A phenylalanine stands on one helix of the target, with small alanine and serine residues as its neighbours, so that a large aromatic ring adjoins a low-lying stretch of surface. The target is an HTH MerR-type domain-containing protein, possibly just one domain of it, and the binder is a 67-residue minibinder.

Target sequence: MNIGELERRSGLGRHALRYYEKLGLIVAHRQANNYRSYSDQTVSDLAFIQSAQGAGFSLAEIGDILAARRGNSINCAQGAALVAGKMAEIQAKISTLQAAYAFLDAERAKLEASAIAQGLPLIASYTR

Starting binder: SHLSMDEQVERAARNARRIAREIVRRRREAEGDDESDAEAAARVRFITYLYLFRFFLRKFFLGDDDD

Here is the predicted structure of the unmutated complex.
């Protein structure tokens, strides 16, 4: 299929598709007339790339997975380790955000105590 | 399954979106009207990607017969 047809089937714009090609995540085939063509496998690979990004994987990590898949060098133990590694990264971010929330909660309590001491009314959340 | 990989991916994507819409619908009913339609659509897209990623994990690491 041509790039216009690939855009329609993948839901991605030409800039994103050419960027993925530049990174080697997808492969175009050159026709005799020098047109780029893409296989139906390219649509499936793009669906994988989009889903993996949604799950928190970087394009570099996704490229490594695709290279290993194309080389028939992956197994379920590697899959489990890959997911466990991403879970650990996510847990570290959760812990950092929890610490930030606790810090801000303590500072909010101090500011509210000061407002009460000054006879100022407390205000509901500005953020919602 | 005897479906082509493209047909399997399309089926998985449709199923992922259906599941994601149901999860978000049920959560919105439980939480009331706090959430905008745009926020709900973003959650549907996020959950859709997780369920589609699950399909690929199973296909790549557990083999073709794991649907």

Every structure here is computed, and every verdict on binding is inferred from those models, with nothing measured.

At the start, the binder's second helix lays Tyr49, Leu50, Leu52, Phe53, Phe56, Leu57, Phe60 and Phe61 against the target, around that phenylalanine, Phe48. From the first helix, Asp6 reaches the target's Asp40 and Ser44. All swaps are in the binder. Each variant is built on and compared with the reference, the best design so far, and its swaps are dropped unless it becomes the new reference.

How does predicted affinity change with phenylalanine in place of Val9 and leucine in place of Tyr49?

Result: It holds about steady. Val9 only grazes the target's Ser44 and Ala47, whereas the phenylalanine rests on Ala47. Leu49 keeps the target's Ser51 but gives up the tyrosine's contacts with Gln50 and Gly54. A gain may offset a loss, or neither may matter much.

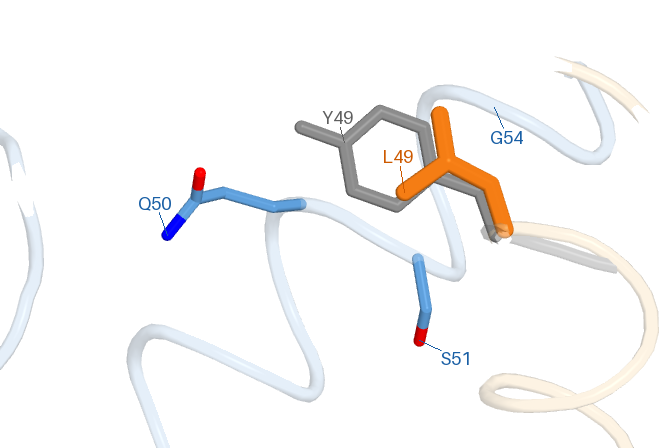
Leucine (orange) in place of Tyr49 (gray), beside the target's Gln50, Ser51 and Gly54 (blue). In every panel, a dashed line is a polar contact in that particular model; the text counts only contacts that most of the models share.

Leucine in place of Tyr49 and tryptophan in place of Phe60: good idea or bad idea for binding?

Result: Good idea; predicted affinity rises. Trp60 keeps the target's Phe48 and Arg69 and also reaches Leu66. Leu49 lies against the target's Ser51 and Gly54, and the binder's Phe61 picks up the target's Asn75 and Gln78. The broader indole ring plausibly covers more nonpolar surface, though neither swap is tested alone. Both enter the new reference.

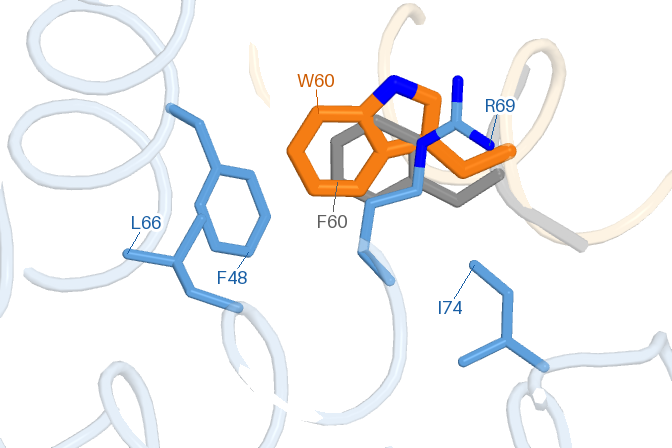
Tryptophan in place of Phe60, with the target's Phe48, Leu66, Arg69 and Ile74.

Is the variant with tryptophan in place of Glu10 and alanine in place of Trp60 a weaker or stronger partner?

Result: Far weaker, the prediction says. Neither new residue holds a steady contact. Position 10 loses its salt bridge to the target's Arg9, and position 60 lets go of the target's Phe48, Leu66 and Arg69. Neighbouring Phe61 also loses its backbone hydrogen bond to the target's Cys76. Removing the large ring is a likely cause, but the swaps come together.

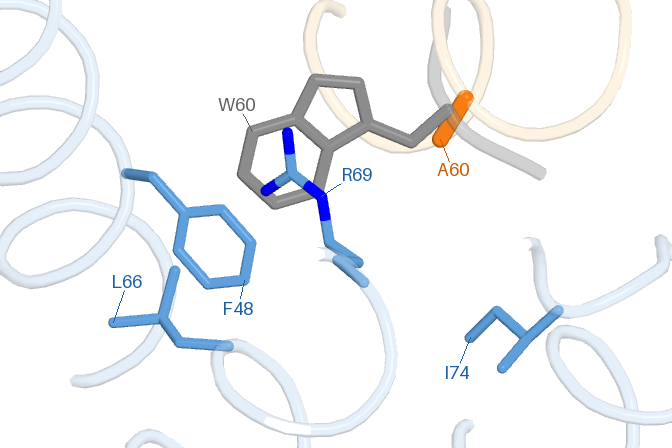
Alanine in place of Trp60, with the target's Phe48, Leu66, Arg69 and Ile74.

Is the variant with histidine in place of Asp6 and valine in place of Phe56 a poorer binder than the reference?

Result: Yes, it is predicted to be poorer. Asp6, which here lies against the target's Asp40 and forms a salt bridge with Arg9, gives way to a histidine that hydrogen-bonds to Arg9 and touches Val43. Val56 still meets the target's Ala47 and Phe48, but with less surface to offer. The binder's Glu10 also loses its salt bridge. Either swap could be responsible.

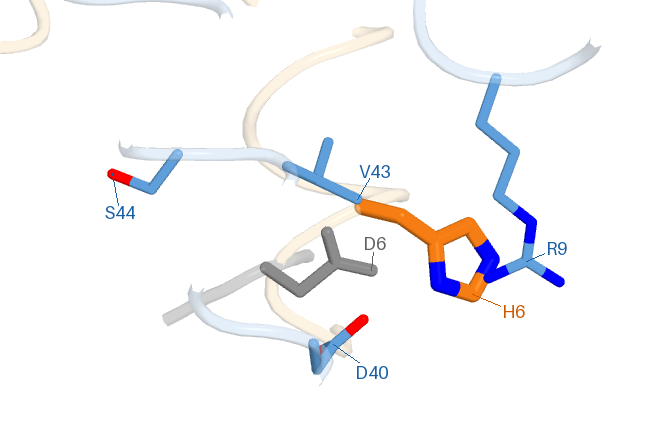
Histidine in place of Asp6, with the target's Arg9, Asp40, Val43 and Ser44.

Would I regret ordering phenylalanine in place of Leu49?

Result: Probably; modelled binding gets worse. The ring keeps the target's Ser51 and Gly54 and adds Gln50, while the binder's distant Glu10 loses its salt bridge. The local contacts do not explain the decline, and touching more residues need not mean a better fit.

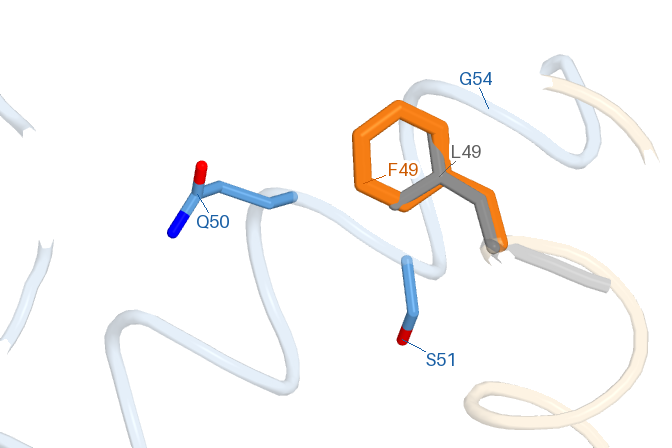
Phenylalanine in place of Leu49, with the target's Gln50, Ser51 and Gly54.

Does tyrosine in place of Met5 damage binding?

Result: It doesn't; predicted binding improves, and this variant becomes the reference. Methionine only brushes the target's Ser44, and tyrosine only brushes Gln41 and Ser44. Elsewhere the binder's Arg45 gains a hydrogen bond to the target's Gln50, while its Phe61 loses Gln78. Such light contact leaves the gain unexplained, though a small shift in how the binder sits is possible.

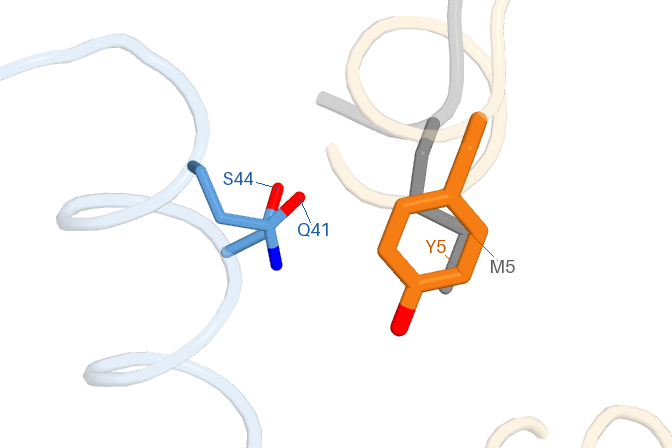
Tyrosine in place of Met5, near the target's Gln41 and Ser44.

What happens to predicted affinity with lysine in place of Glu10 and tyrosine in place of Phe56?

Result: It falls sharply. Lys10 puts a positive charge near the target's Arg9, where there was a salt bridge. Tyr56 keeps the target's Ala47 and Phe48 and adds hydrogen bonding to the backbone of Ser44 and Phe48, while the binder's Arg45 loses its bond to Gln50. Charge repulsion or an awkwardly placed hydroxyl could be at fault.

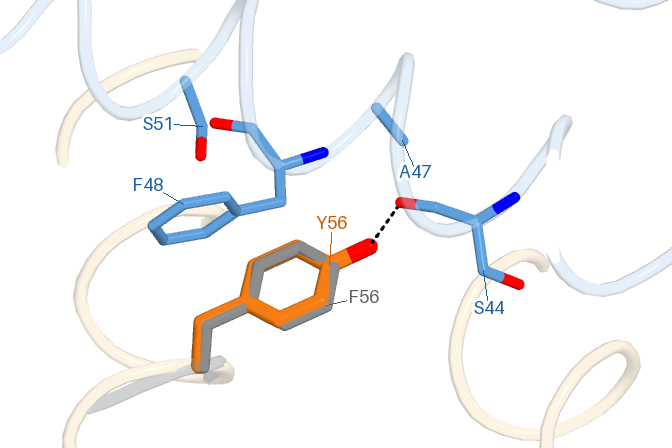
Tyrosine in place of Phe56, with the target's Ser44, Ala47, Phe48 and Ser51.

Asparagine in place of Asp6: good idea or bad idea?

Result: Neither, really; computed binding holds steady. The similarly shaped amide still rests on the target's Asp40 and hydrogen-bonds to Ser44. Removing the negative charge beside Asp40 brings no clear gain, which suggests that the repulsion costs little.

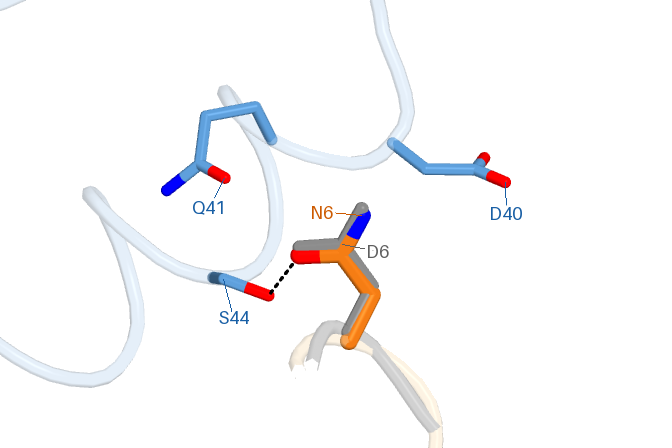
Asparagine in place of Asp6, with the target's Asp40, Gln41 and Ser44.

Does lysine in place of Tyr5 make a weaker or stronger partner?

Result: Weaker, going by the model. The light touch on the target's Gln41 and Ser44 gives way to a positive charge near its Arg69. The binder's Asp6 trades its hydrogen bond to Ser44 for a salt bridge with the target's Arg9, and its Arg45 releases Gln50. Repulsion, loss of the ring, or both may unsettle the arrangement.

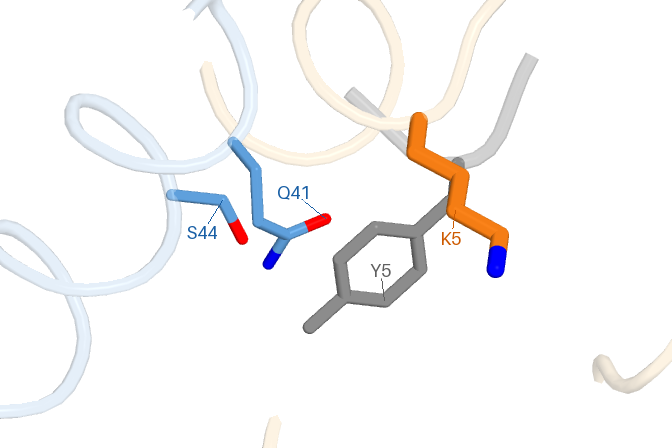
Lysine in place of Tyr5, near the target's Gln41 and Ser44.

Is the variant with lysine in place of Asp6 and histidine in place of Phe61 a poorer binder than the reference?

Result: Yes, far poorer in prediction, and the model cannot place it with confidence. In the reference, Asp6 bonds to the target's Ser44, while Phe61 lies against its Ile74, Gly79 and Leu82. Polar histidine may suit that greasy patch badly, but the lysine could contribute too.

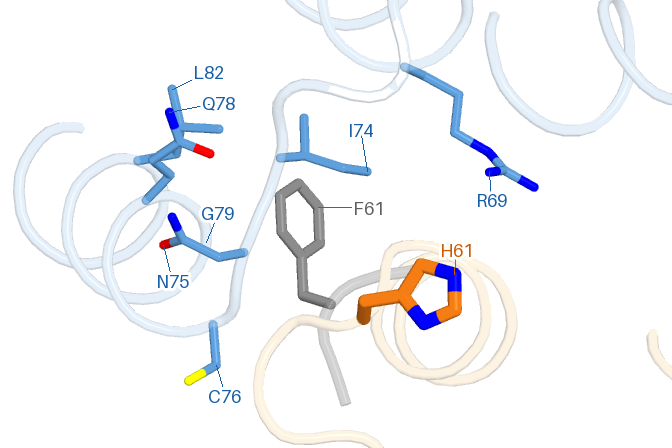
Histidine in place of Phe61, overlaid on the reference's pose, with the target's Ile74, Cys76, Gly79 and Leu82.

Are proline in place of Arg45 and glutamine in place of Leu50 swaps I would regret ordering?

Result: Probably; expected binding gets worse. Arg45's hydrogen bond to the target's Gln50 and Leu50's contact with its Ala55 both disappear, with nothing steady replacing them. Proline tends to disrupt helices, and glutamine is a poorer match for a methyl group, so both are plausible causes.

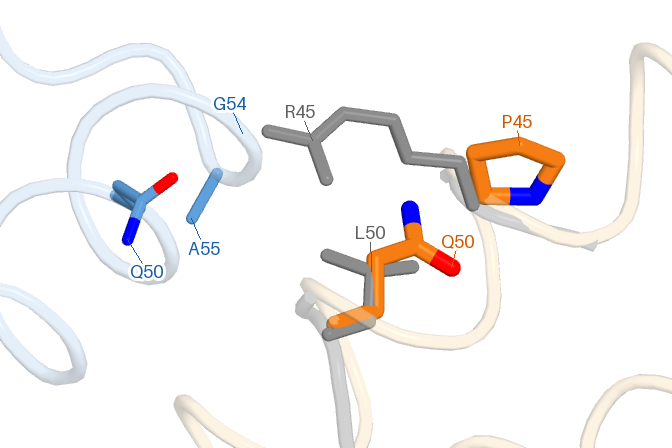
Proline in place of Arg45 and glutamine in place of Leu50, with the target's Gln50, Gly54 and Ala55.

Does alanine in place of Val44 harm binding?

Result: It doesn't; predicted binding is stable. Neither side chain has a lasting contact with the target, which probably explains the tolerance. The binder's Phe61 regains the target's Gln78 without evident benefit.

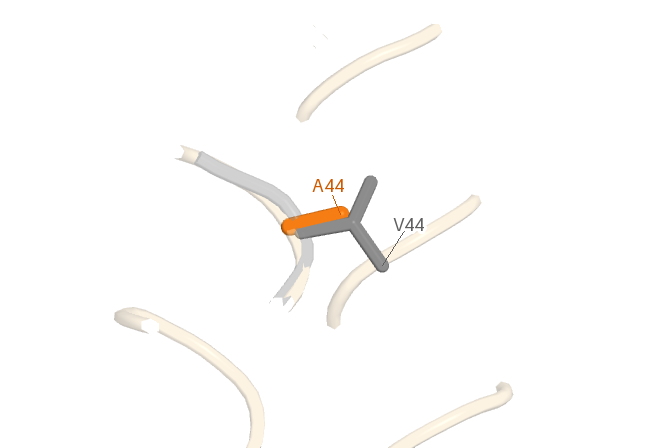
Alanine in place of Val44, with no target residue close enough to draw.

How does predicted affinity respond to lysine in place of Glu10 on its own?

Result: It stays about level, although the salt bridge to the target's Arg9 becomes a pairing of like charges. That bridge appears dispensable, perhaps because water screens the charges. The earlier collapse with Lys10 and Tyr56 therefore points to the tyrosine, despite its added hydrogen bonds.

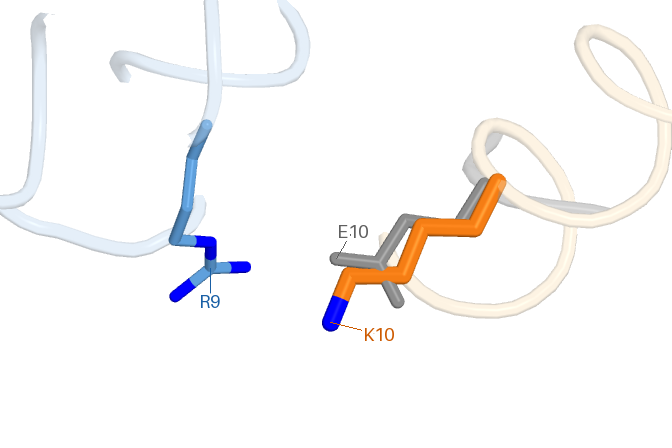
Lysine in place of Glu10, beside the target's Arg9.

Asparagine in place of Asp6 and leucine in place of Trp60: good idea or bad idea?

Result: Bad idea; modelled binding drops steeply. Asn6 keeps the target's Asp40 and Ser44. Leu60 keeps the target's Phe48 and Arg69 but no longer reaches Leu66. The binder's Phe53 also loses Phe48, and its Arg45 loses Gln50. Since Asn6 alone is neutral, the leucine is the likely cause: being hydrophobic seems insufficient here without a broad ring.

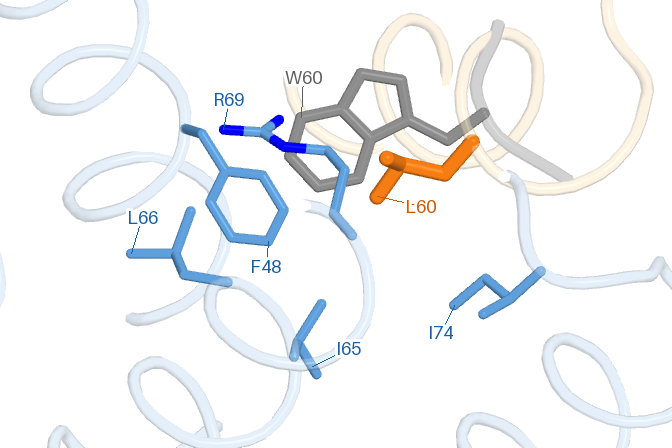
Leucine in place of Trp60, with the target's Phe48, Ile65, Leu66, Arg69 and Ile74.

Is the variant with alanine in place of Val9 and leucine in place of Phe56 a weaker or stronger partner?

Result: Much weaker, by prediction. Ala9 still touches the target's Ser44, but Leu56 keeps only Phe48 and loses Ala47. The binder's hydrogen bonds to the target's Ser44 and Gln50 also go, as does its contact with Val83. Phenylalanine may span this spot better, though the smaller residue at 9 could share the blame.

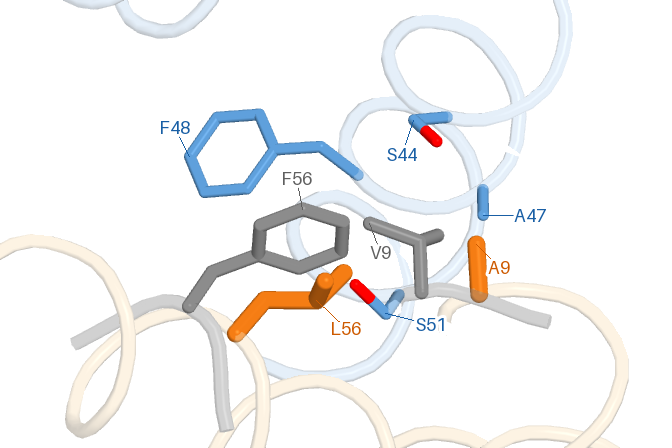
Leucine in place of Phe56 and alanine in place of Val9, with the target's Ser44, Ala47, Phe48 and Ser51.

Is the variant with glutamate in place of Leu50 and tryptophan in place of Phe61 a poorer binder than the reference?

Result: Yes, it is predicted to be far poorer, with no trustworthy arrangement of the complex. Glutamate would bring a charge to where leucine meets the target's Ala55. Tryptophan may not fit where phenylalanine meets the target's Ile74, Gly79 and Leu82. These effects cannot be separated.

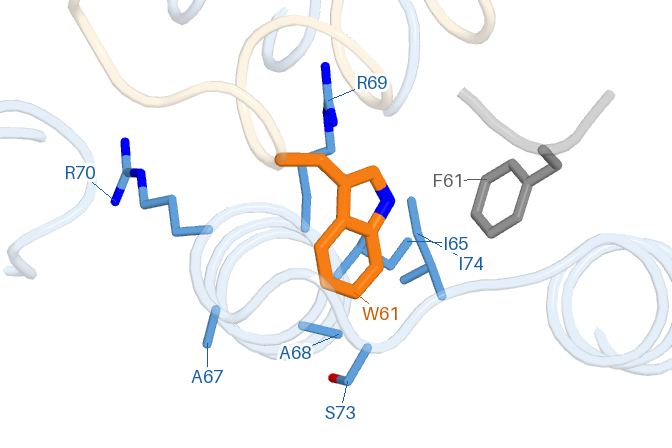
Tryptophan in place of Phe61, overlaid on the reference's pose, with the target's Ile65, Ala68, Arg69 and Ile74.

Would I regret ordering isoleucine in place of Phe56 with glutamate in place of Phe61?

Result: Very probably; predicted binding is far worse, and the binder's position becomes uncertain. Two rings go at once, one from the target's Ala47 and Phe48, the other from its Ile74, Gly79 and Leu82. Lost nonpolar surface and a charge facing a greasy patch are both reasonable suspects.

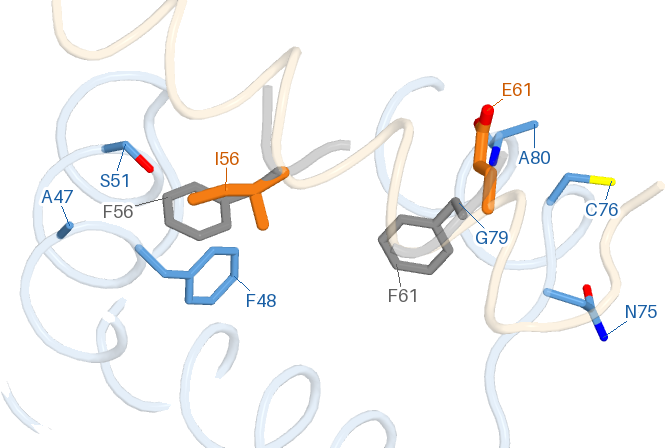
Isoleucine in place of Phe56 and glutamate in place of Phe61, overlaid on the reference's pose, with the target's Ala47, Phe48, Cys76 and Gly79.

Do glutamine in place of Glu10 and tyrosine in place of Phe53 damage binding?

Result: They do; predicted binding suffers badly, and no reliable pose emerges. In the reference, Phe53 nestles among the target's Phe48, Ser51, Ala52, Ala55 and Phe57. Since position 10 tolerates even lysine, the likelier culprit is a hydroxyl forced into this snug, largely nonpolar pocket, though that swap is not tested alone.

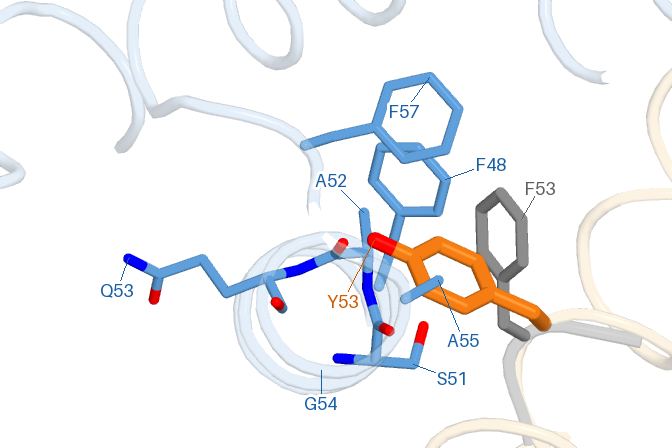
Tyrosine in place of Phe53, overlaid on the reference's pose, with the target's Phe48, Ser51, Ala52, Ala55 and Phe57.

The best design overall carries tyrosine in place of Met5, leucine in place of Tyr49 and tryptophan in place of Phe60. It is predicted to bind far better than the start, and its interface is modelled with confidence.

Final binder: SHLSYDEQVERAARNARRIAREIVRRRREAEGDDESDAEAAARVRFITLLYLFRFFLRKWFLGDDDD

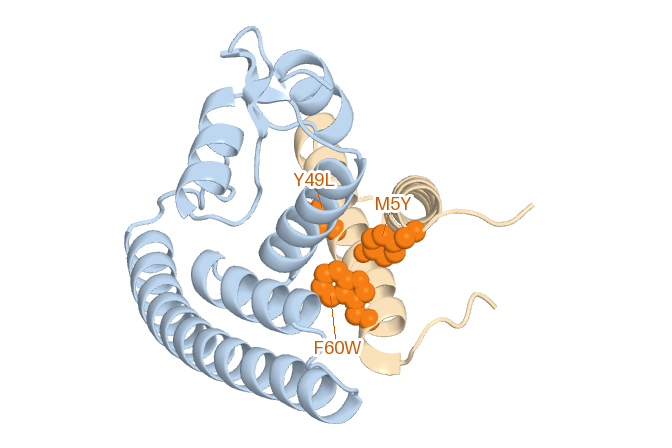
The final complex, with the target in pale blue, the binder in pale orange and the side chains that differ from the start as orange spheres.

For this target, the predictions favor a hydrophobic helix face built around four rings. The binder's Phe53, Phe56 and Trp60 surround the target's Phe48, with the tryptophan extending to Leu66 and Arg69. Its Phe61 covers the target's Ile74, Gly79 and Leu82 and makes a backbone hydrogen bond to Cys76. Leucines at 49, 50, 52 and 57 complete the face, although the last two are never varied.

At the edge, the models prefer tyrosine at binder position 5 and accept aspartate or asparagine at 6 to bond with the target's Ser44. Arg45 supplies a hydrogen bond to the target's Gln50, while the charge at 10 and the valine at 44 seem to matter little.

The predictions argue against lysine at 5, phenylalanine at 49, smaller aliphatic residues at 60 and a hydroxyl on the ring at 56. Less certainly, because the evidence comes from paired swaps, they also discourage tyrosine at 53, aliphatic residues at 56, polar residues or proline at 50 and 45 respectively, and replacing the phenylalanine at 61.